The target is ATP synthase subunit delta from Bacillota.

Target sequence: MAELVGKRYGSAFFQLAKEENIVKEMYEEFKFVNDTVKNEKDLKILLESPRLNADEKKEIIENIFSGKVNAKLLGLLKLIIEKRRIKSLNDIFNEFKALVDEDNNKIKATAVTVVEMKDKELNDLKTLLEEKLNQKVELKNVIDKTLLGGVLLRIGDKVIDGSIKRRMELLREDLLKIKVI

Starting antibody Fv, with VH and VL each numbered sequentially: VH: DVQLQESGPSLVKPSQTLSLTCSVTGDSIRLFAWSWIRKFPGNRLEYMGYVFSKELIYYNPSLKSRISITRDTSKNQYYLDLNSVTTEDTATYYCANFNGPYWGQGTLVTVSA VL: DIVLTQSPATLSVTPGNSVSLSCRASQSISSNLHWYQQKSHESPRLLIKAASTRVSGIPSRFSGSGSGTDFTLSINSVETEDFGMYFCQQRYLDSVTFGGGTKLEIK

Predicted structure:
């Protein structure tokens, strides 16, 4: 049960942070909050006490953390309190941290094309990259009508040009070389 | 209405401990974090620290070896102790709640022989 | 650790004109930047919290903007009561610091 609560709230907050492009900031802030609650016994006792109602616990969180952390993280903390999940805060943070660590280990790639790639073609390219690199890949398609045709693949600082059939064969060969490097 | 009032000596000799009290009326101090701030001659503000509880305290690193901030919920007061003062500690000292908006009027403390 | 640099140090303005005050943080503090006003012989007064949220009772001519490292307090149509010191403050995570202040004075 505690593991499932951690996954539910941790992954939801990670998705929010990823969508808002604030993953790094939210990690630093959430770590600070979790460490504060874990290490400050009086605060932990108050937040976990059955003698305080949810509104009182939310007021404590507001009084300590407002102005120190992003409002979205404050919102998560208040939701956790409302749903009576404050005892699972460390599990929620650990799931969030695991997703951040996994995301940091993903290779970011962009396929730049004249026309939008079909979902199957994009997934096939993603799978090929993941097999070649032996690592998870986040691949997105960007349309650039100024290309002469084909696919321009950006992997970190490297650019691989696969704009014709022959170039597609060279692209395949270049992908095989990246794993050796 | 929450009101804060600083009290303590206006003159302290070098090497002594500066001790100030903030008395809070209008609400309990129990569920808030409470700050000390000082203003030097020349209009520079320095955040000194806050207290919420015995274990949830922040001190400005430049003061950490000399500062203590404590509270007494039964008296609805919180305190500043600053050890080993020098003339450079001459300032107007304010108490305030951490998130605002409540501030005391300030008390000028002069450190001189 | 986090240094706030305010500029200019002094800003002279004729009442009725608009001004902008700058605060720069030595590292990103997200939106955790707060603005205070302090007039002679008064306590500081919180104007703006969290970069852009005006505190209840503060006139609408005050507004704040920015995130990350660069923040601005704007005063549209300065009034004679607005002259005094302005401080930015950050409370990011486990640190609290003030900027050096900007003096707003009559031209």
């Amino acid at each position: 049960m505690a593991e499932l609560v951690g996954k539910r709230y941790g992954s939801a907050f990670f998705q929010l942070a990823k969508e808002e492009n604030i993953v790094k900031e939210m990690y630093e802030e959430f770590k600070f909050v979790n460490d504060t609650v874990k290490n400050e016994k009086d605060l932990k006792i108050l937040l976990e006490s059955p003698r305080l109602n949810a509104d009182e616990k939310k007021e404590i969180i507001e009084n300590i953390f407002s102005g120190k952390v992003n409002a979205k993280l404050l919102g998560l903390l208040k939701l956790i309190i409302e749903k009576r999940r404050i005892k699972s805060l460390n599990d929620i943070f650990n799931e969030f941290k695991a997703l951040v660590d996994e995301d940091n280990n993903k290779i970011k790639a962009t396929a730049v094309t004249v026309v939008e790639m079909k979902d199957k073609e994009l997934n096939d390219l993603k799978t090929l990259l993941e097999e070649k690199l032996n690592q998870k890949v986040e691949l997105k398609n960007v349309i650039d009508k100024t290309l002469l045709g084909g696919v321009l693949l950006r992997i970190g600082d490297k650019v691989i040009d696969g704009s014709i059939k022959r170039r597609m064969e060279l692209l395949r060969e270049d992908l095989l070389k990246i794993k050796v490097i | 209405d929450v009101q804060l009032q600083e009290s303590g000596p206006s003159l302290v000799k070098p090497s002594q401990t500066l001790s100030l009290t903030c008395s809070v009326t209008g609400d309990s101090i129990r569920l808030f974090a409470w700050s000390w701030i000082r203003k030097f001659p020349g209009n520079r503000l320095e955040y000194m620290g806050y207290v919420f509880s015995k274990e949830l305290i922040y001190y400005n690193p430049s003061l950490k070896s000399r500062i203590s901030i404590t509270r007494d919920t039964s008296k609805n007061q919180y305190y500043l102790d600053l050890n080993s003062v020098t003339t450079e500690d001459t300032a107007t000292y304010y108490c305030a709640n951490f998130n605002g908006p409540y501030w005391g009027q300030g008390t000028l403390v002069t450190v001189s022989a | 650790d986090i240094v706030l640099t305010q500029s200019p140090a002094t800003l002279s303005v004729t009442p009725g004109n608009s001004v902008s005050l700058s605060c720069r943080a030595s590292q990103s503090i997200s939106s955790n930047l707060h603005w205070y006003q302090q007039k002679s012989h008064e306590s500081p007064r919180l104007l703006i919290k969290a970069a852009s949220t005006r505190v209840s009772g503060i006139p609408s001519r005050f507004s704040g903007s920015g995130s990350g490292t660069d923040f601005t307090l704007s005063i549209n149509s300065v009034e004679t009561e607005d002259f005094g010191m302005y401080f930015c403050q950050q409370r990011y995570l486990d640190s609290v610091t003030f900027g050096g202040g900007t003096k707003l004075e009559i031209k």

All structures and binding effects described here are predicted by computation, not measured in a laboratory.

## Mutant 1

The starting design has no reliable pose, so the contacts of VH A33 are unknown. Does VH A33->L gain or lose affinity?

It gains predicted affinity and becomes the parent sequence. Leucine rests against target I64, probably supplying a nonpolar contact beyond alanine's reach.

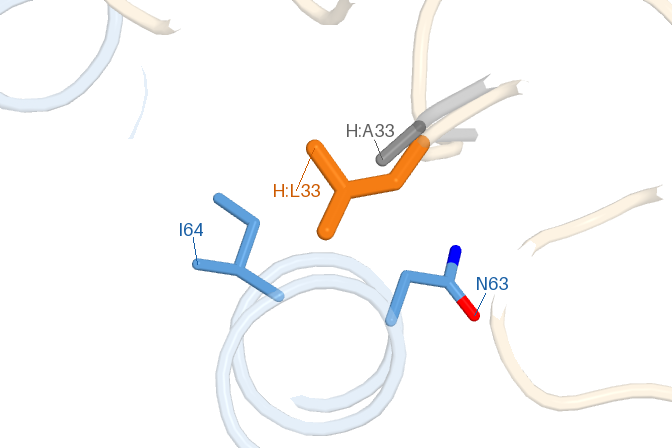
VH A33->L near target N63 and I64, with the old side chain gray, the new one orange and the target blue. Here and below, any dashes link polar atoms that lie close in one sampled model; the discussion ignores those that don't recur across predictions.

## Mutant 2

VH E55 lies near the like-charged target E40, while VL N32 grazes target E29 and G67 through N70. Is VH E55->R / VL N32->S a downgrade?

No, it is a predicted upgrade, and both mutations stay. VH R55 and VL S32 hydrogen-bond to the target backbone at N39 and G67, respectively. Relieving acidic repulsion may also help, although the arginine now neighbors positive target K41.

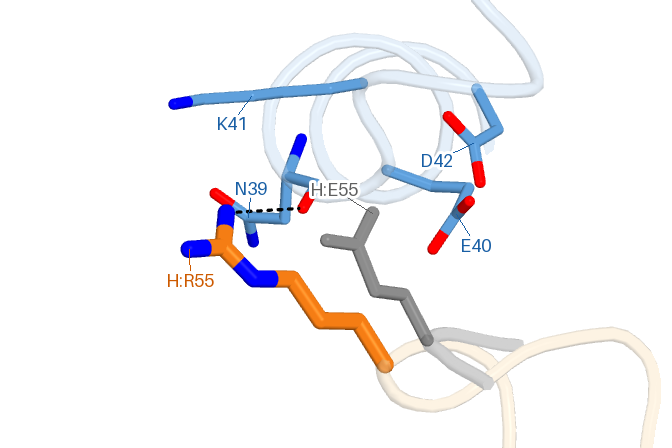
VH E55->R near target N39, E40, K41 and D42.

## Mutant 3

VH F32 touches target N63, VH Y50 hydrogen-bonds to target K68, and VH S53 to target E40. Does VH F32->L / Y50->T / S53->P lose affinity?

Yes, predicted affinity falls sharply, and the parent sequence stands. No reliable pose remains. Losing two rings or constraining CDR-H2 with proline could be responsible.

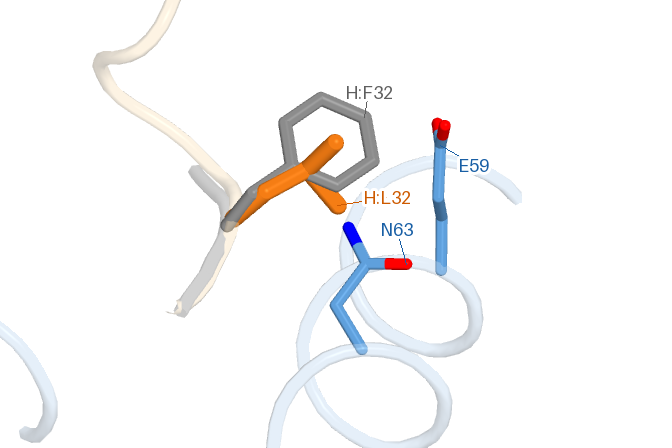
VH F32->L overlaid on the parent pose, near target E59 and N63.

## Mutant 4

VL R91 in CDR-L3 only brushes target S66, G67 and K68. Does VL R91->S raise or lower affinity?

It raises predicted affinity and is kept. Serine hydrogen-bonds to the target G67 backbone, although VH R55 and N99 lose bonds to the target backbone. A small, neutral residue probably fits better beside positive target K68.

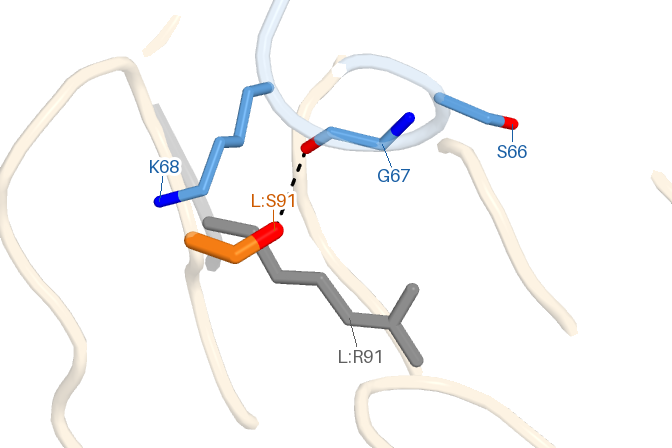
VL R91->S near target S66, G67 and K68.

## Mutant 5

VH F32 in CDR-H1 leans on target N63. Should VH F32->Y count as a downgrade?

No, the prediction is essentially a lateral move, and it is not adopted. Tyrosine keeps that contact and adds a hydrogen bond to target E59, which may merely replace bonds to water.

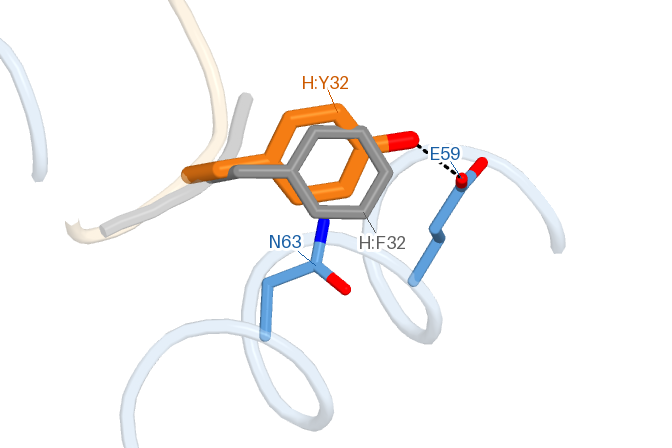
VH F32->Y near target E59 and N63.

## Mutant 6

VL Y92 in CDR-L3 lies against target E29. Does VL Y92->E lose affinity?

Yes, the predicted loss is large, and tyrosine stays. The mutant finds no dependable pose, plausibly because it trades a packing ring for negative charge near target E25, E28 and E29.

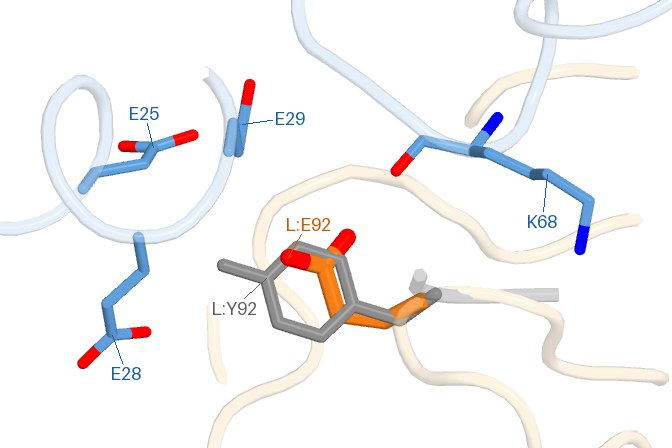
VL Y92->E overlaid on the parent pose, near target E25, E28, E29 and K68.

## Mutant 7

VH F32 contacts target N63, while VH K54 in CDR-H2 has no stable partner. Does VH F32->Y / K54->E gain or lose affinity?

Neither; computed affinity is conserved, and the parent sequence remains. Tyrosine again bonds to target E59, while the glutamate makes no lasting contact.

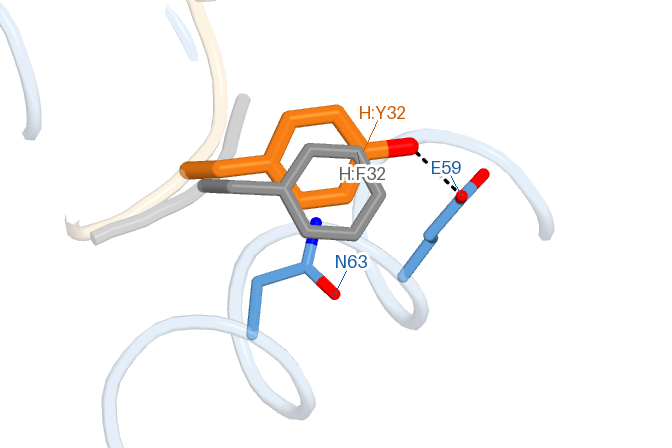
VH F32->Y near target E59 and N63.

## Mutant 8

VH L31 in CDR-H1 touches target I60, and its backbone bonds to target N63. Is VH L31->R a step down?

No, it is a predicted step sideways and is set aside. Arginine still touches target I60 and forms a salt bridge with target E56, while VH F52 gains contact with target D42 and L43. Losing the backbone bond may offset these gains.

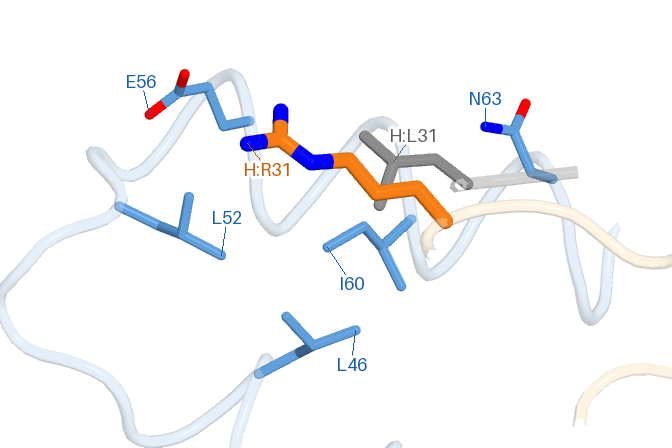
VH L31->R near target E56, I60 and N63.

## Mutant 9

VH L31 engages target I60 and N63, while VH R55 skims target N39 and E40. Does VH L31->N / R55->E lose affinity?

Yes, modelled affinity drops, and neither mutation is kept. Asparagine preserves leucine's contacts. Glutamate engages target K41 but sits near target E40, which loses its hydrogen bond to VH S53. Renewed charge repulsion is a plausible cause, though it is not isolated here.

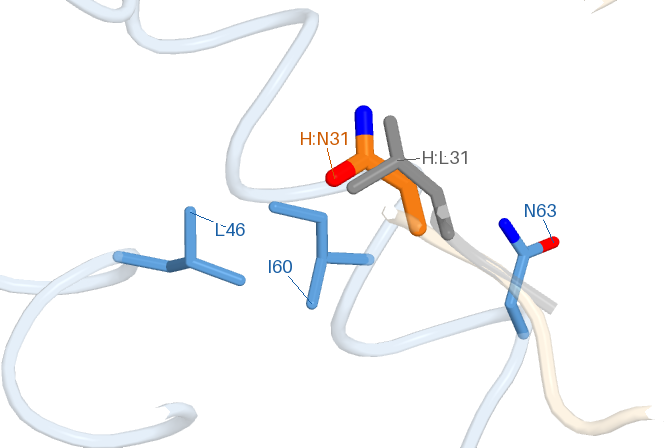
VH L31->N near target L46, I60 and N63.

## Mutant 10

VH L31 and F32 together cover target I60 and N63, while VH K54 is unengaged. Does VH L31->R / F32->Y / K54->E gain or lose affinity?

It gains predicted affinity, and all three mutations carry forward. VH R31 pairs with target E56 while retaining the backbone bond to target N63, which VH Y32 also touches. The VH E54 backbone bonds to target E40, and VH R30 and F52 add packing. Mutations that were neutral in smaller sets apparently cooperate, perhaps by reseating the loops.

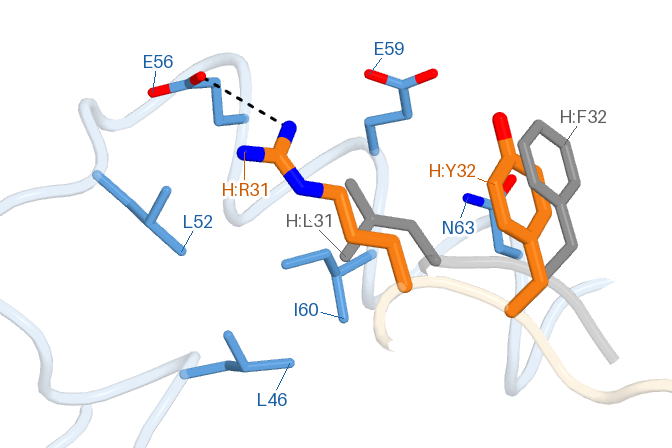
VH L31->R / F32->Y near target E56, E59, I60 and N63.

## Mutant 11

VH Y50 in CDR-H2 lies against target K68 and hydrogen-bonds to it. Is VH Y50->S a downgrade?

Yes, it is a predicted downgrade and is discarded. Serine makes no steady contact, probably being too short to reach the lysine, and neighboring packing rearranges.

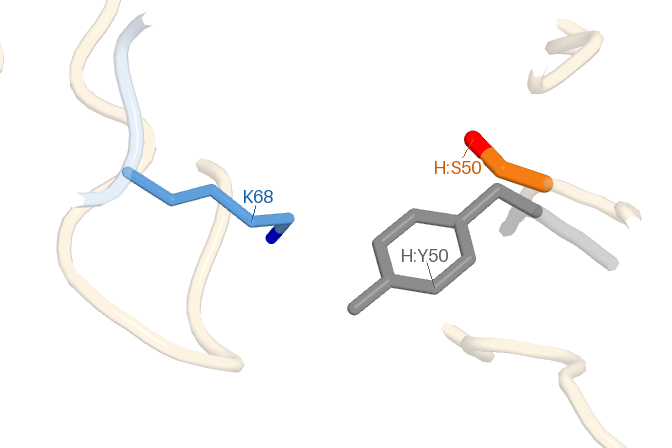
VH Y50->S near target K68.

## Mutant 12

VH F98 in CDR-H3 also presses against target K68. Does VH F98->Y lose affinity?

No, predicted affinity is preserved, and the parent sequence is unchanged. Tyrosine keeps the contact and bonds to the target S66 backbone, while VL D94 meets target F32. The shared ring seems to matter more than the hydroxyl.

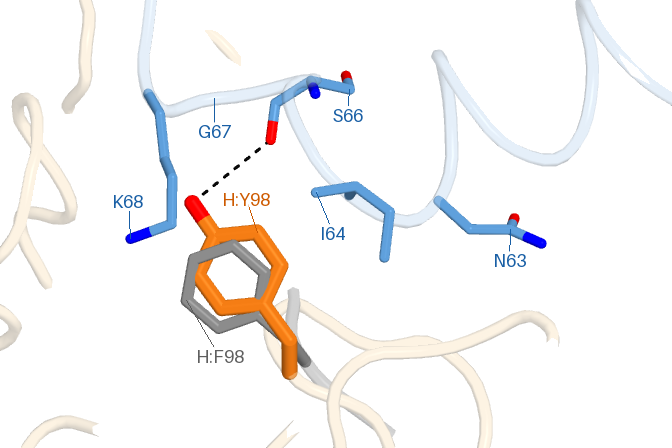
VH F98->Y near target S66, G67 and K68.

## Mutant 13

VH F52 in CDR-H2 nestles against target E40, D42, L43 and I64; VH P101 and VL V96 lack stable target contacts. Does VH F52->Y / VH P101->D / VL V96->A raise or lower affinity?

It raises computed affinity and becomes the parent sequence. Tyrosine keeps the same partners, and the other two positions remain unengaged. Elsewhere, VH R30 gains a salt bridge to target D42 and VH R55 and L56 add packing, while VH L33 and S53 lose contacts. The benefit may be indirect, but the contacts do not settle its source.

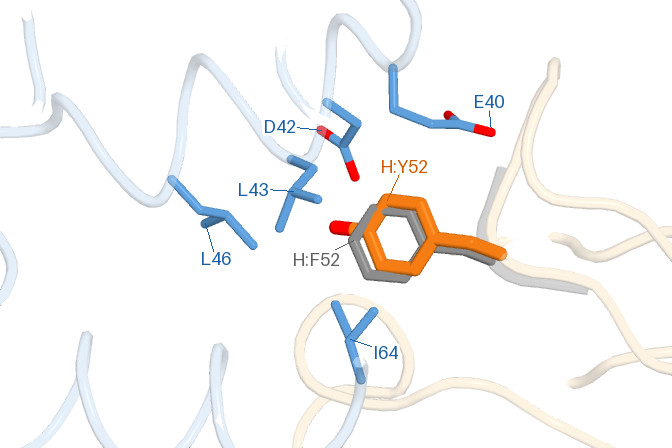
VH F52->Y near target E40, D42, L43 and I64.

## Mutant 14

VH S53 grazes target E40, and VL S95 grazes target K68. VL L93 touches target E29 and F32, and its backbone bonds to target K68. Is VH S53->R / VL L93->D / VL S95->V a downgrade?

Yes, the predicted downgrade is severe, and the mutant is dropped. No reliable pose emerges. Aspartate may be repelled by target E28 and E29, though either other mutation could contribute.

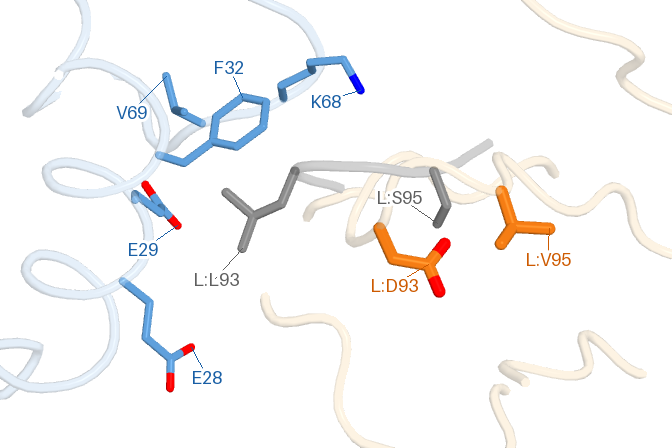
VL L93->D / S95->V overlaid on the parent pose, near target E28, E29, F32 and K68.

## Mutant 15

VH R30 pairs with target D42 and touches target L46, VH Y52 covers the patch around target L43, and the VH E54 backbone bonds to target E40. Does VH R30->T / Y52->F / E54->S lose affinity?

No, predicted affinity holds, and the parent sequence is retained. The salt bridge disappears, but VH positions 52 and 54 keep their contacts. New hydrogen bonds from VH S53 to target E40 and D42 may compensate.

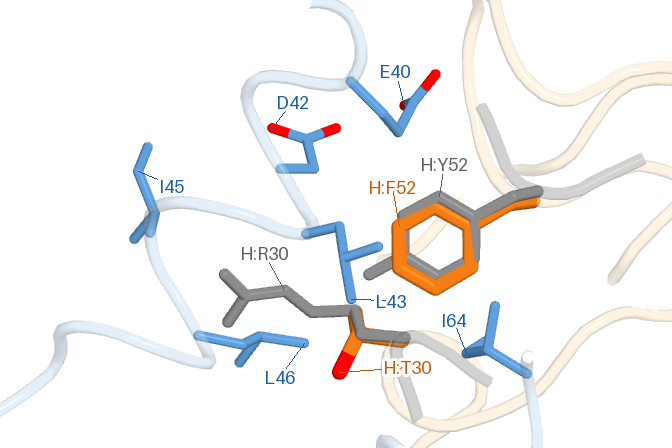
VH R30->T / Y52->F near target D42, L43, L46 and I64.

## What the predictions favor

Mutant 13 is the best overall, with a confidently modelled interface and far better predicted binding than the start: VH: DVQLQESGPSLVKPSQTLSLTCSVTGDSIRRYLWSWIRKFPGNRLEYMGYVYSERLIYYNPSLKSRISITRDTSKNQYYLDLNSVTTEDTATYYCANFNGDYWGQGTLVTVSA VL: DIVLTQSPATLSVTPGNSVSLSCRASQSISSSLHWYQQKSHESPRLLIKAASTRVSGIPSRFSGSGSGTDFTLSINSVETEDFGMYFCQQSYLDSATFGGGTKLEIK

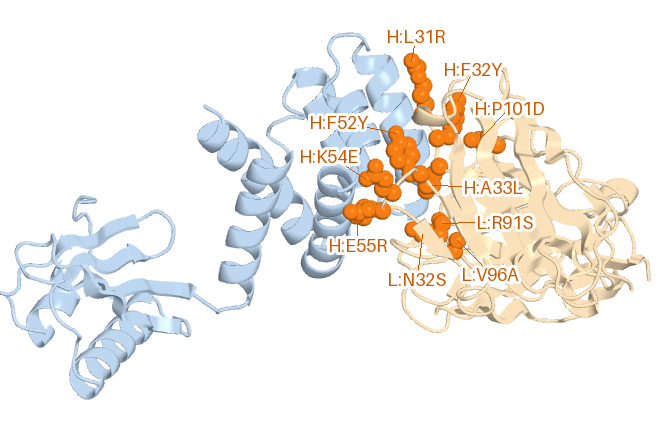
The final complex, with the target pale blue, the binder pale orange and side chains changed from the start as orange spheres.

Around target G67 and K68, the predictions favor aromatic rings at VH 50 and 98 and small polar residues at VL 91 and possibly VL 32. Beside target E29 and F32, they favor the bulky, uncharged VL Y92 and L93.

Across target L43, I60, N63 and I64, they favor rings at VH 32 and 52, with VH R31 reaching target E56, a benefit seen only alongside VH Y32 and E54. Leucine at VH 33 helps establish the pose, although its contact later fades.

The predictions argue against shortening VH Y50 or placing acids beside the target's acidic patches, most clearly at VL 92 and possibly at VL 93 and VH 55. An extra hydrogen bond or salt bridge alone need not improve predicted affinity.